A binder for the bacterial growth inhibitor PemK has to cover a largely nonpolar patch, formed by the face of a helix and neighboring loops, while accommodating the glutamine, aspartate and backbone groups mixed into it. Burying greasy surface is favorable, but burying a polar group without a partner is costly. Every structure and binding effect described here came from computation, not from measurement.

The target sequence: MRRGDIVTVVIQGDYGKPRPALVIQSDLFSDHPSITILPITSDRRDGAPLFRLDVEPDAENGLRLPCQIMVDKAQTVRGEKIGDRIGRLTDDQMVAVNQALALWVGLG

The starting minibinder, 78 residues long: NNSLNAAGETPEERRTRLRWIRAVIRLIRFNERMIRMNKRALKTAGGGARRALLKAIRDHRVGIAYLLRLIAQLRAQQ

Folding the sequences together gives this model.
């Protein structure tokens, strides 16, 4: 499991249903018992372009619907909450994620 | 006086959008500064260090392109 992977995760409050999520934890810390992720939702919303990133489904990312990466909902979960790896983002998509994270946390 | 502008935006929504534009511009300037720093390091770099610096410069340029599109989107809401 590496930064940029899309995995399934069980998040508290989702009735135990696995949801797609983007791994954003640095590979330097891949042995850490917890993993920091951004949730991915098919319940898309307008008006939040700085912290909701559109992603179209394709064979590489494993998504089945147009989705949004929720940069404003970063969560750190225990590793046992992570299920299957279903795909990954491209390097250029991860550069966009990095810029959005920098905006969200006030880096730069 | 929360009257809407021509785009249907309240004064508070307009102030928020303008703050977002300024934050994105600041991040573009940061990426530009990193490119200049990496180009200086390239003058004496070889091997793997050179490849890493070239990748970093390319990634900063991709980031700037993304941020410019974001600004265009924010400005189009006027």

Two binder helices formed the starting interface. From the first, W20, V24, L27 and F30 lay against the target's L50, F51, Q99, A102, L103 and G108, and N31 hydrogen-bonded to the target's Q99. The second ran from D59, beside the target's V95, to L74, beside its L50.

## Design 1: D59I/Y66F

With D59I/Y66F in the second helix, predicted affinity fell relative to the start. The binder's D59 had rested against the target's V95, and Y66 against its A96 and Q99. Both swaps removed polar groups, but the new design could not be placed on the target with confidence, so its contacts and each swap's share of the loss remained unknown.

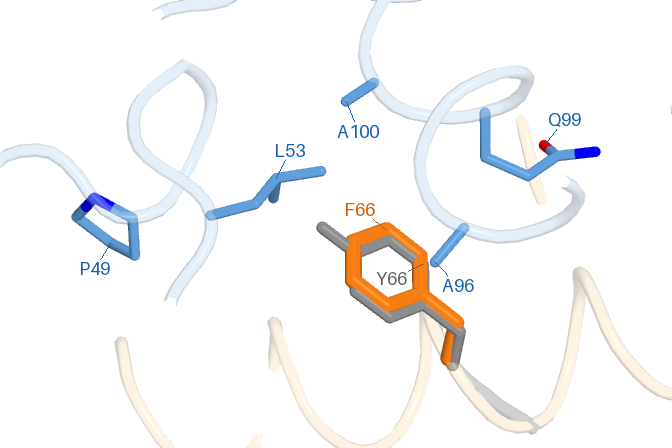
Y66F near the target's A96 and Q99, with the old side chain gray, the new one orange and target residues blue. Throughout, dashed lines are the polar contacts of just the one model drawn; the description keeps to bonds found in a majority of the models.

## Design 2: L70R

L70R, also in the second helix, raised predicted affinity. Leucine had offered only nonpolar contact with the target's P49 and L50. Arginine stayed against L50 and hydrogen-bonded to the target backbone at A48, P49 and R52. Its long stem and hydrogen-donating tip probably suited a loop offering both greasy side chains and carbonyl oxygens. The binder's Y66 also reached the target's L53, and this became the best design so far.

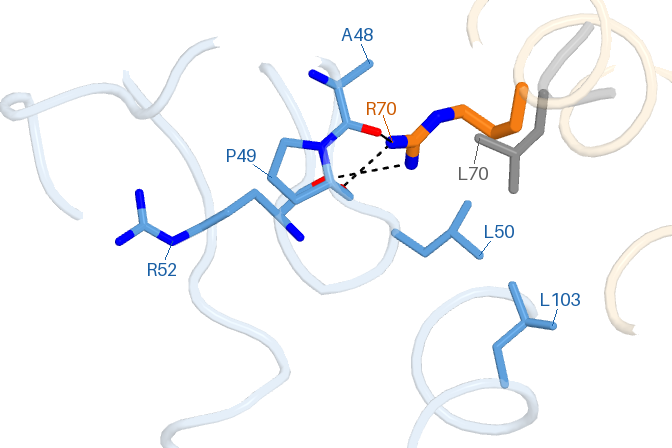
L70R beside the target's A48, P49, L50 and R52.

## Design 3: W20M/V62I

W20M/V62I was predicted to bind more weakly than design 2. In the first helix, tryptophan had spanned the target's P49, L50 and F51, whereas the narrower methionine reached only L50. In the second, isoleucine kept valine's contact with the target's V95 but not with D92. Either loss could have mattered.

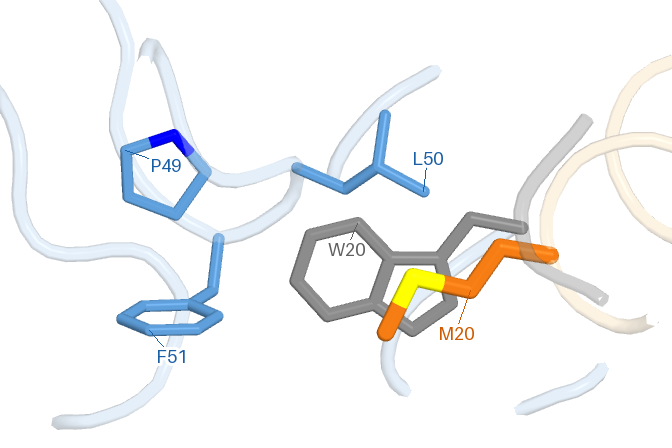
W20M with the target's P49, L50 and F51.

## Design 4: V24L/D59E

Predicted affinity dropped with V24L/D59E. The binder's V24 had bridged the target's L50 and L103; leucine met only L50, and nearby L27 lost L103 as well. Glutamate at 59 stayed on the target's V95 without aspartate's close approach to the like-charged D92. Poorer packing may have outweighed that relief, though the swaps were not separated.

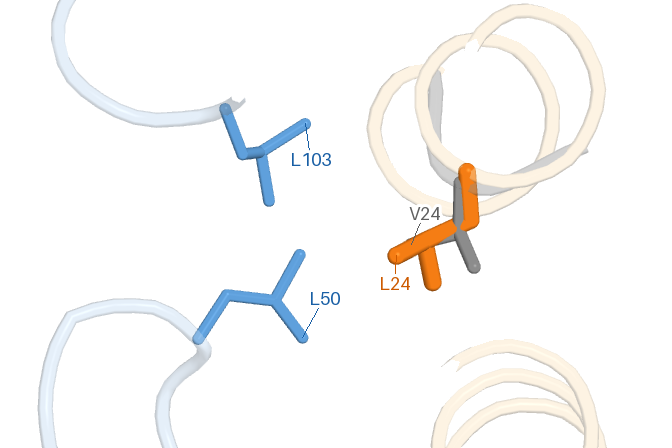
V24L near the target's L50 and L103.

## Design 5: Y66W

Y66W left predicted affinity about the same. The larger ring kept tyrosine's contacts with the target's L53, A96 and Q99 and added A100. However, the binder's R70 lost its backbone hydrogen bonds to the target's A48 and P49, and W20 slipped off P49. Gains and losses may have cancelled, and design 2 stayed in place.

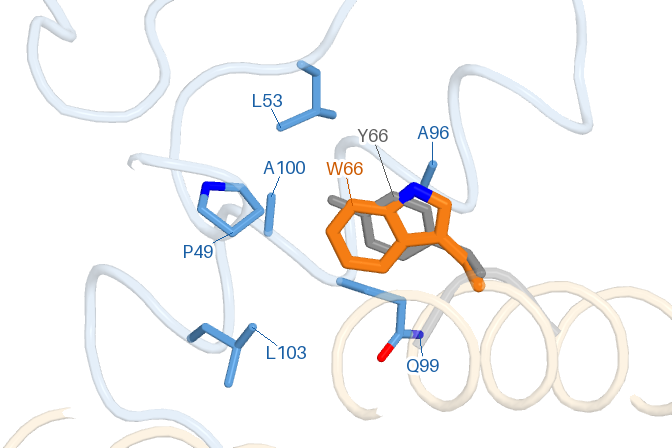
Y66W among the target's L53, A96, Q99 and A100.

## Design 6: Q77M

Q77M, at the end of the second helix, lowered predicted affinity. Glutamine had grazed the target's G47, and methionine merely brushed P49. The binder's R70 and Q73 both lost hold of the target's A48, apparently with little new burial in return.

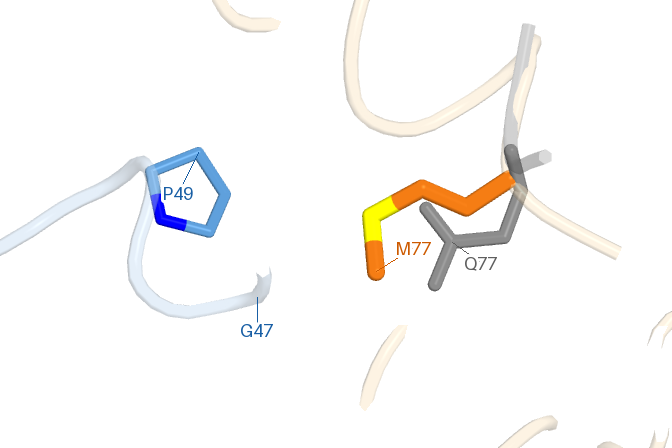
Q77M near the target's G47 and P49.

## Design 7: L67P

The L67P design was predicted to bind more weakly. Leucine had lain against the target's Q99, which proline hardly reached, and the binder's L27 lost the target's A102 and L103. Proline also lacks the backbone NH that a helix needs, so it may have disturbed the second helix.

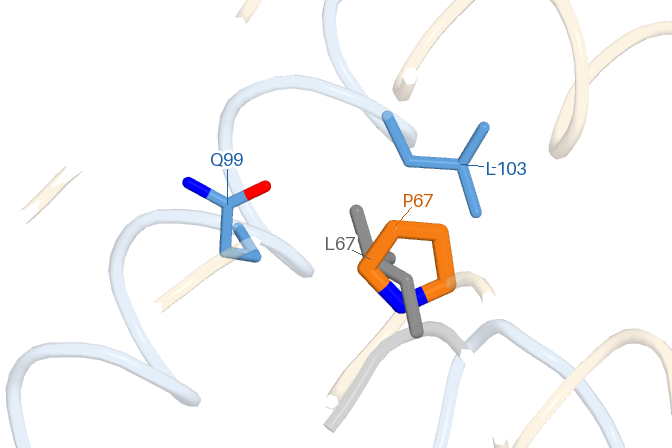
L67P with the target's Q99 and L103.

## Design 8: L18E

After L18E, predicted affinity was essentially unchanged. This first-helix position made no lasting contact with the target as either residue, which probably explains its tolerance of a charge. The swap was not kept.

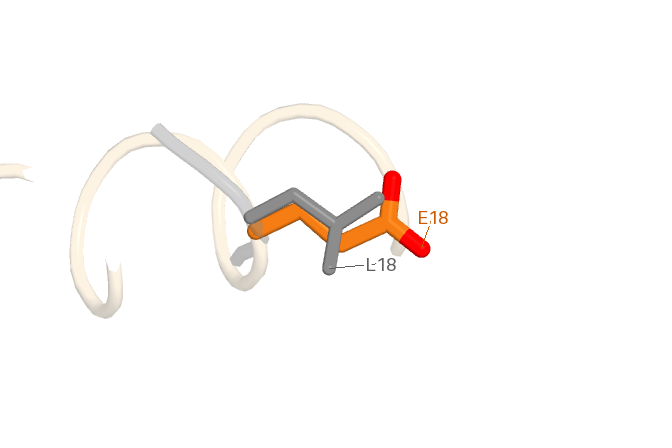
L18E, with no target residue close enough to be drawn.

## Design 9: L67M

L67M brought a fall in predicted affinity. Methionine met the target's Q99 as leucine had, and the binder's R58 even gained a salt bridge to the target's D92. The contacts did not explain the result.

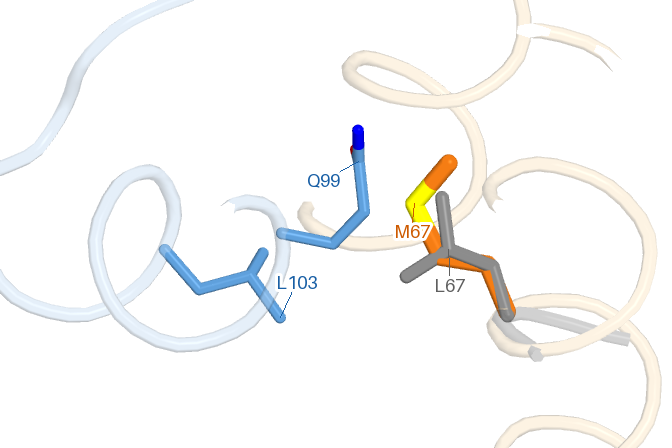
L67M beside the target's Q99 and L103.

## Design 10: A23M/D59S

Combining A23M with D59S reduced predicted affinity. Methionine at 23, like alanine, only skimmed the target's L103. Serine at 59 removed a negative charge near the target's D92, and the binder's R58 paired with that aspartate, but contact with the target's V95 nearly vanished. The lost packing was one possible cause, though neither swap was tested alone.

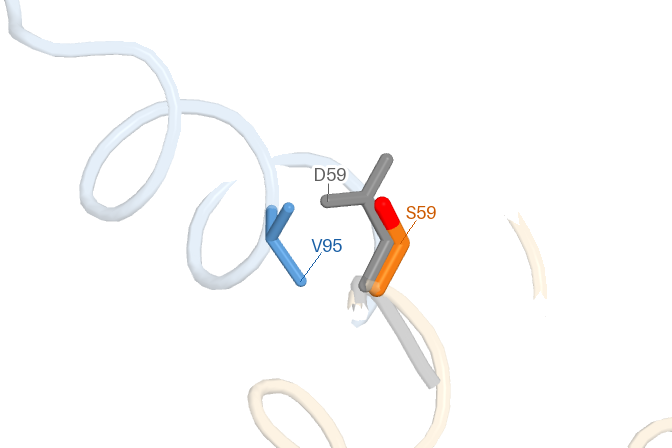
D59S next to the target's V95.

## Design 11: V62F

With V62F, the binder was predicted to bind more weakly. Phenylalanine touched the same target residues as valine, D92 and V95. Its bulk may have fitted poorly against the target helix, but the contacts showed no clear cause.

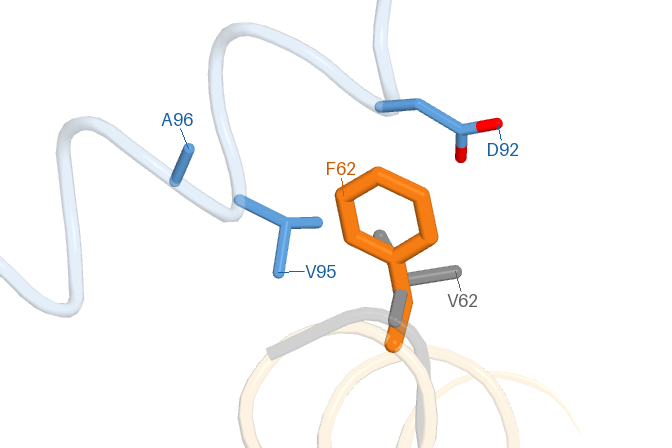
V62F with the target's D92, V95 and A96.

## Design 12: Y66W/Q77M

When Y66W/Q77M was made on design 2, predicted affinity rose. Tryptophan again added the target's A100, and R70 again gave up hydrogen bonds to A48 and P49. This time methionine settled against the target's G47, and the binder's L74 joined R70 against P49.

Alone, Y66W had been neutral and Q77M unfavorable, so the gain belonged to the pair. Together they may have allowed closer nonpolar packing along the target loop. Both were carried forward in the best design so far.

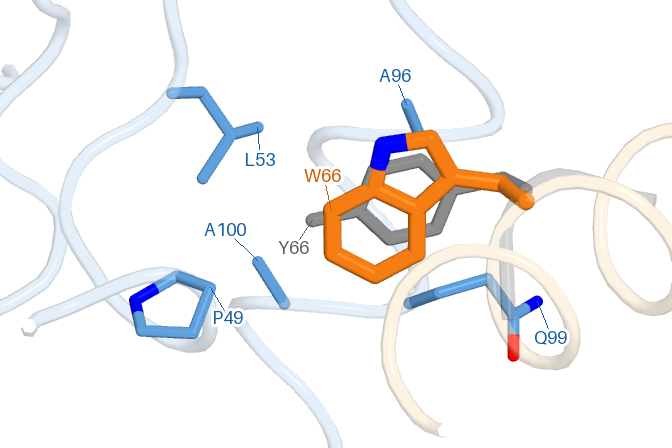
Y66W, made with Q77M, among the target's L53, A96, Q99 and A100.

## Design 13: W20Q/W66Y

W20Q/W66Y sent predicted affinity far below that of design 12. Glutamine at 20 kept the target's L50 but lost F51, tyrosine at 66 lost A100, and the binder's L74 left P49. Shrinking both side chains probably uncovered nonpolar surface, although the cost could not be divided between them.

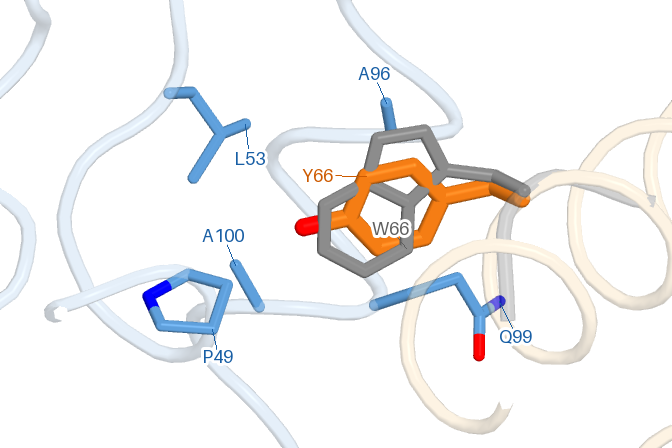
W66Y near the target's L53, A96, Q99 and A100.

## Design 14: A52E

A52E was predicted to bind more tightly than design 12. Neither residue at this second-helix position touched the target steadily, so contacts gave no explanation. Glutamate might have stabilized a helix rich in arginine and lysine, but that was conjecture. The swap joined the best design so far.

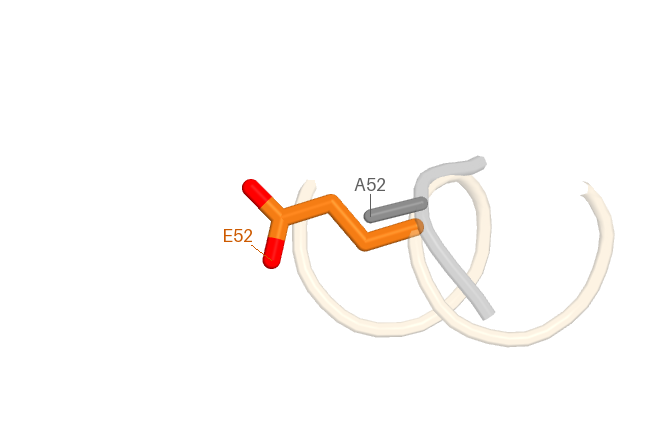
A52E, with no target residue within drawing distance.

## Design 15: F30S

Predicted affinity held roughly steady with F30S. Phenylalanine, in the first helix, had covered the target's terminal G108, which serine scarcely reached. That edge contact seemed to contribute little, and design 14 was retained.

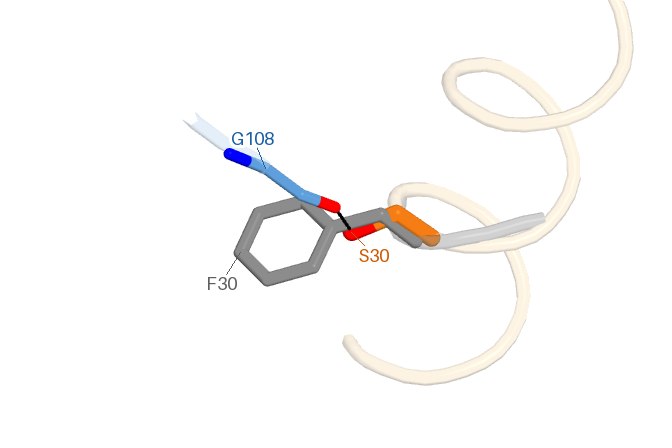
F30S beside the target's G108.

## Design 16: L67V

L67V caused a steep fall in predicted affinity. The shorter valine made only glancing contact with the target's Q99. On the other binder helix, V24 and L27 lost the target's L103, and L27 also lost A102. Since proline and methionine had also been unfavorable, leucine's particular shape probably mattered, perhaps in seating the two helices together.

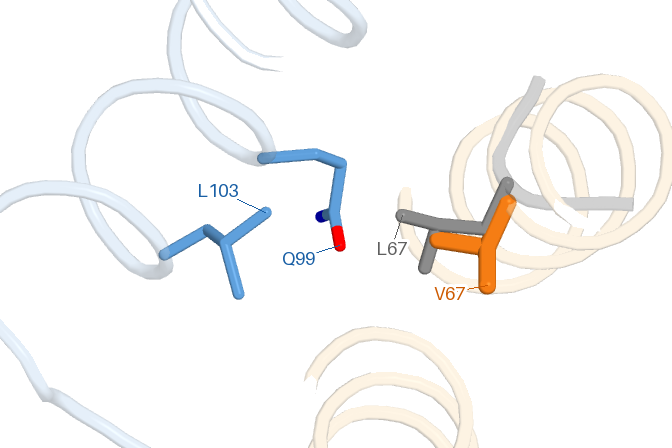
L67V with the target's Q99 and L103.

## Design 17: L27F

For L27F, predicted affinity declined. Leucine had touched the target's Q99, A102 and L103. Phenylalanine traded Q99 for L107, and the binder's V24 lost L103, suggesting that the ring shifted the packing of the first helix.

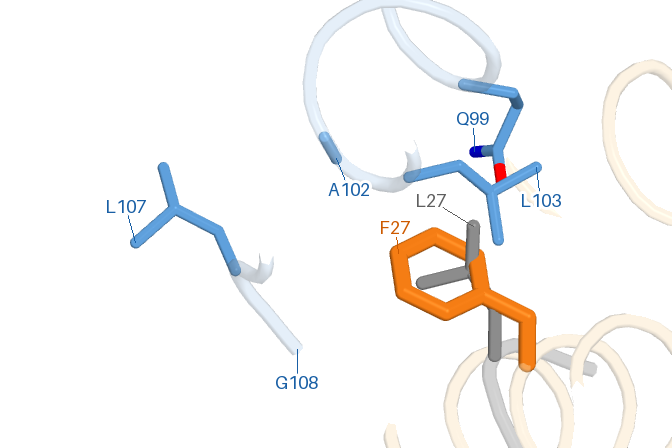
L27F among the target's Q99, A102, L103 and L107.

## Design 18: W20M/W66F

W20M/W66F was predicted to bind much more weakly than design 14. Methionine lost the target's F51 and phenylalanine lost A100, while the binder's V24 and L74 came away from the target's L50 and P49, respectively. Both replacements were nonpolar, so greasiness alone did not seem to substitute for the two broad tryptophan rings.

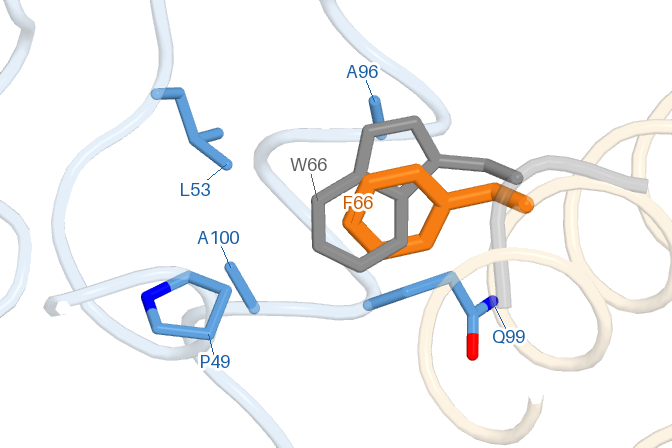
W66F near the target's L53, A96, Q99 and A100.

## What the target wants

Design 14, carrying A52E/Y66W/L70R/Q77M, was the best overall. It had a confidently modelled interface and was predicted to bind far more tightly than the start.

Its sequence: NNSLNAAGETPEERRTRLRWIRAVIRLIRFNERMIRMNKRALKTAGGGARRELLKAIRDHRVGIAWLLRRIAQLRAMQ

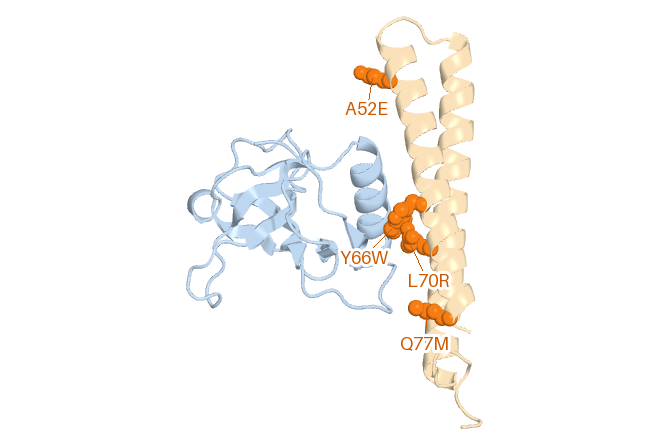
The final complex, with the target pale blue, the binder pale orange and side chains that differ from the start as orange spheres.

The predictions favored broad aromatic rings at binder position 20, over the target's L50 and F51, and at 66, across its L53, A96, Q99 and A100. Tryptophan at 66 helped only together with methionine at 77, and W20 was only ever replaced alongside another swap. At 70 they favored arginine, with its long stem and polar tip, beside the target's P49 loop, where L74 also lay. Glutamate at 52 was favored without any direct contact.

Along the target helix, the predictions favored keeping modest aliphatic side chains at binder positions 24, 27, 62 and especially 67. N31 and R58 supplied polar partners for the target's Q99 and D92, although that salt bridge also appeared in designs predicted to be weaker. Positions 18 and 30 tolerated polar swaps. The changes to avoid, by these predictions, were phenylalanine at 27 or 62, proline, methionine or valine at 67, and shrinking both tryptophans at once.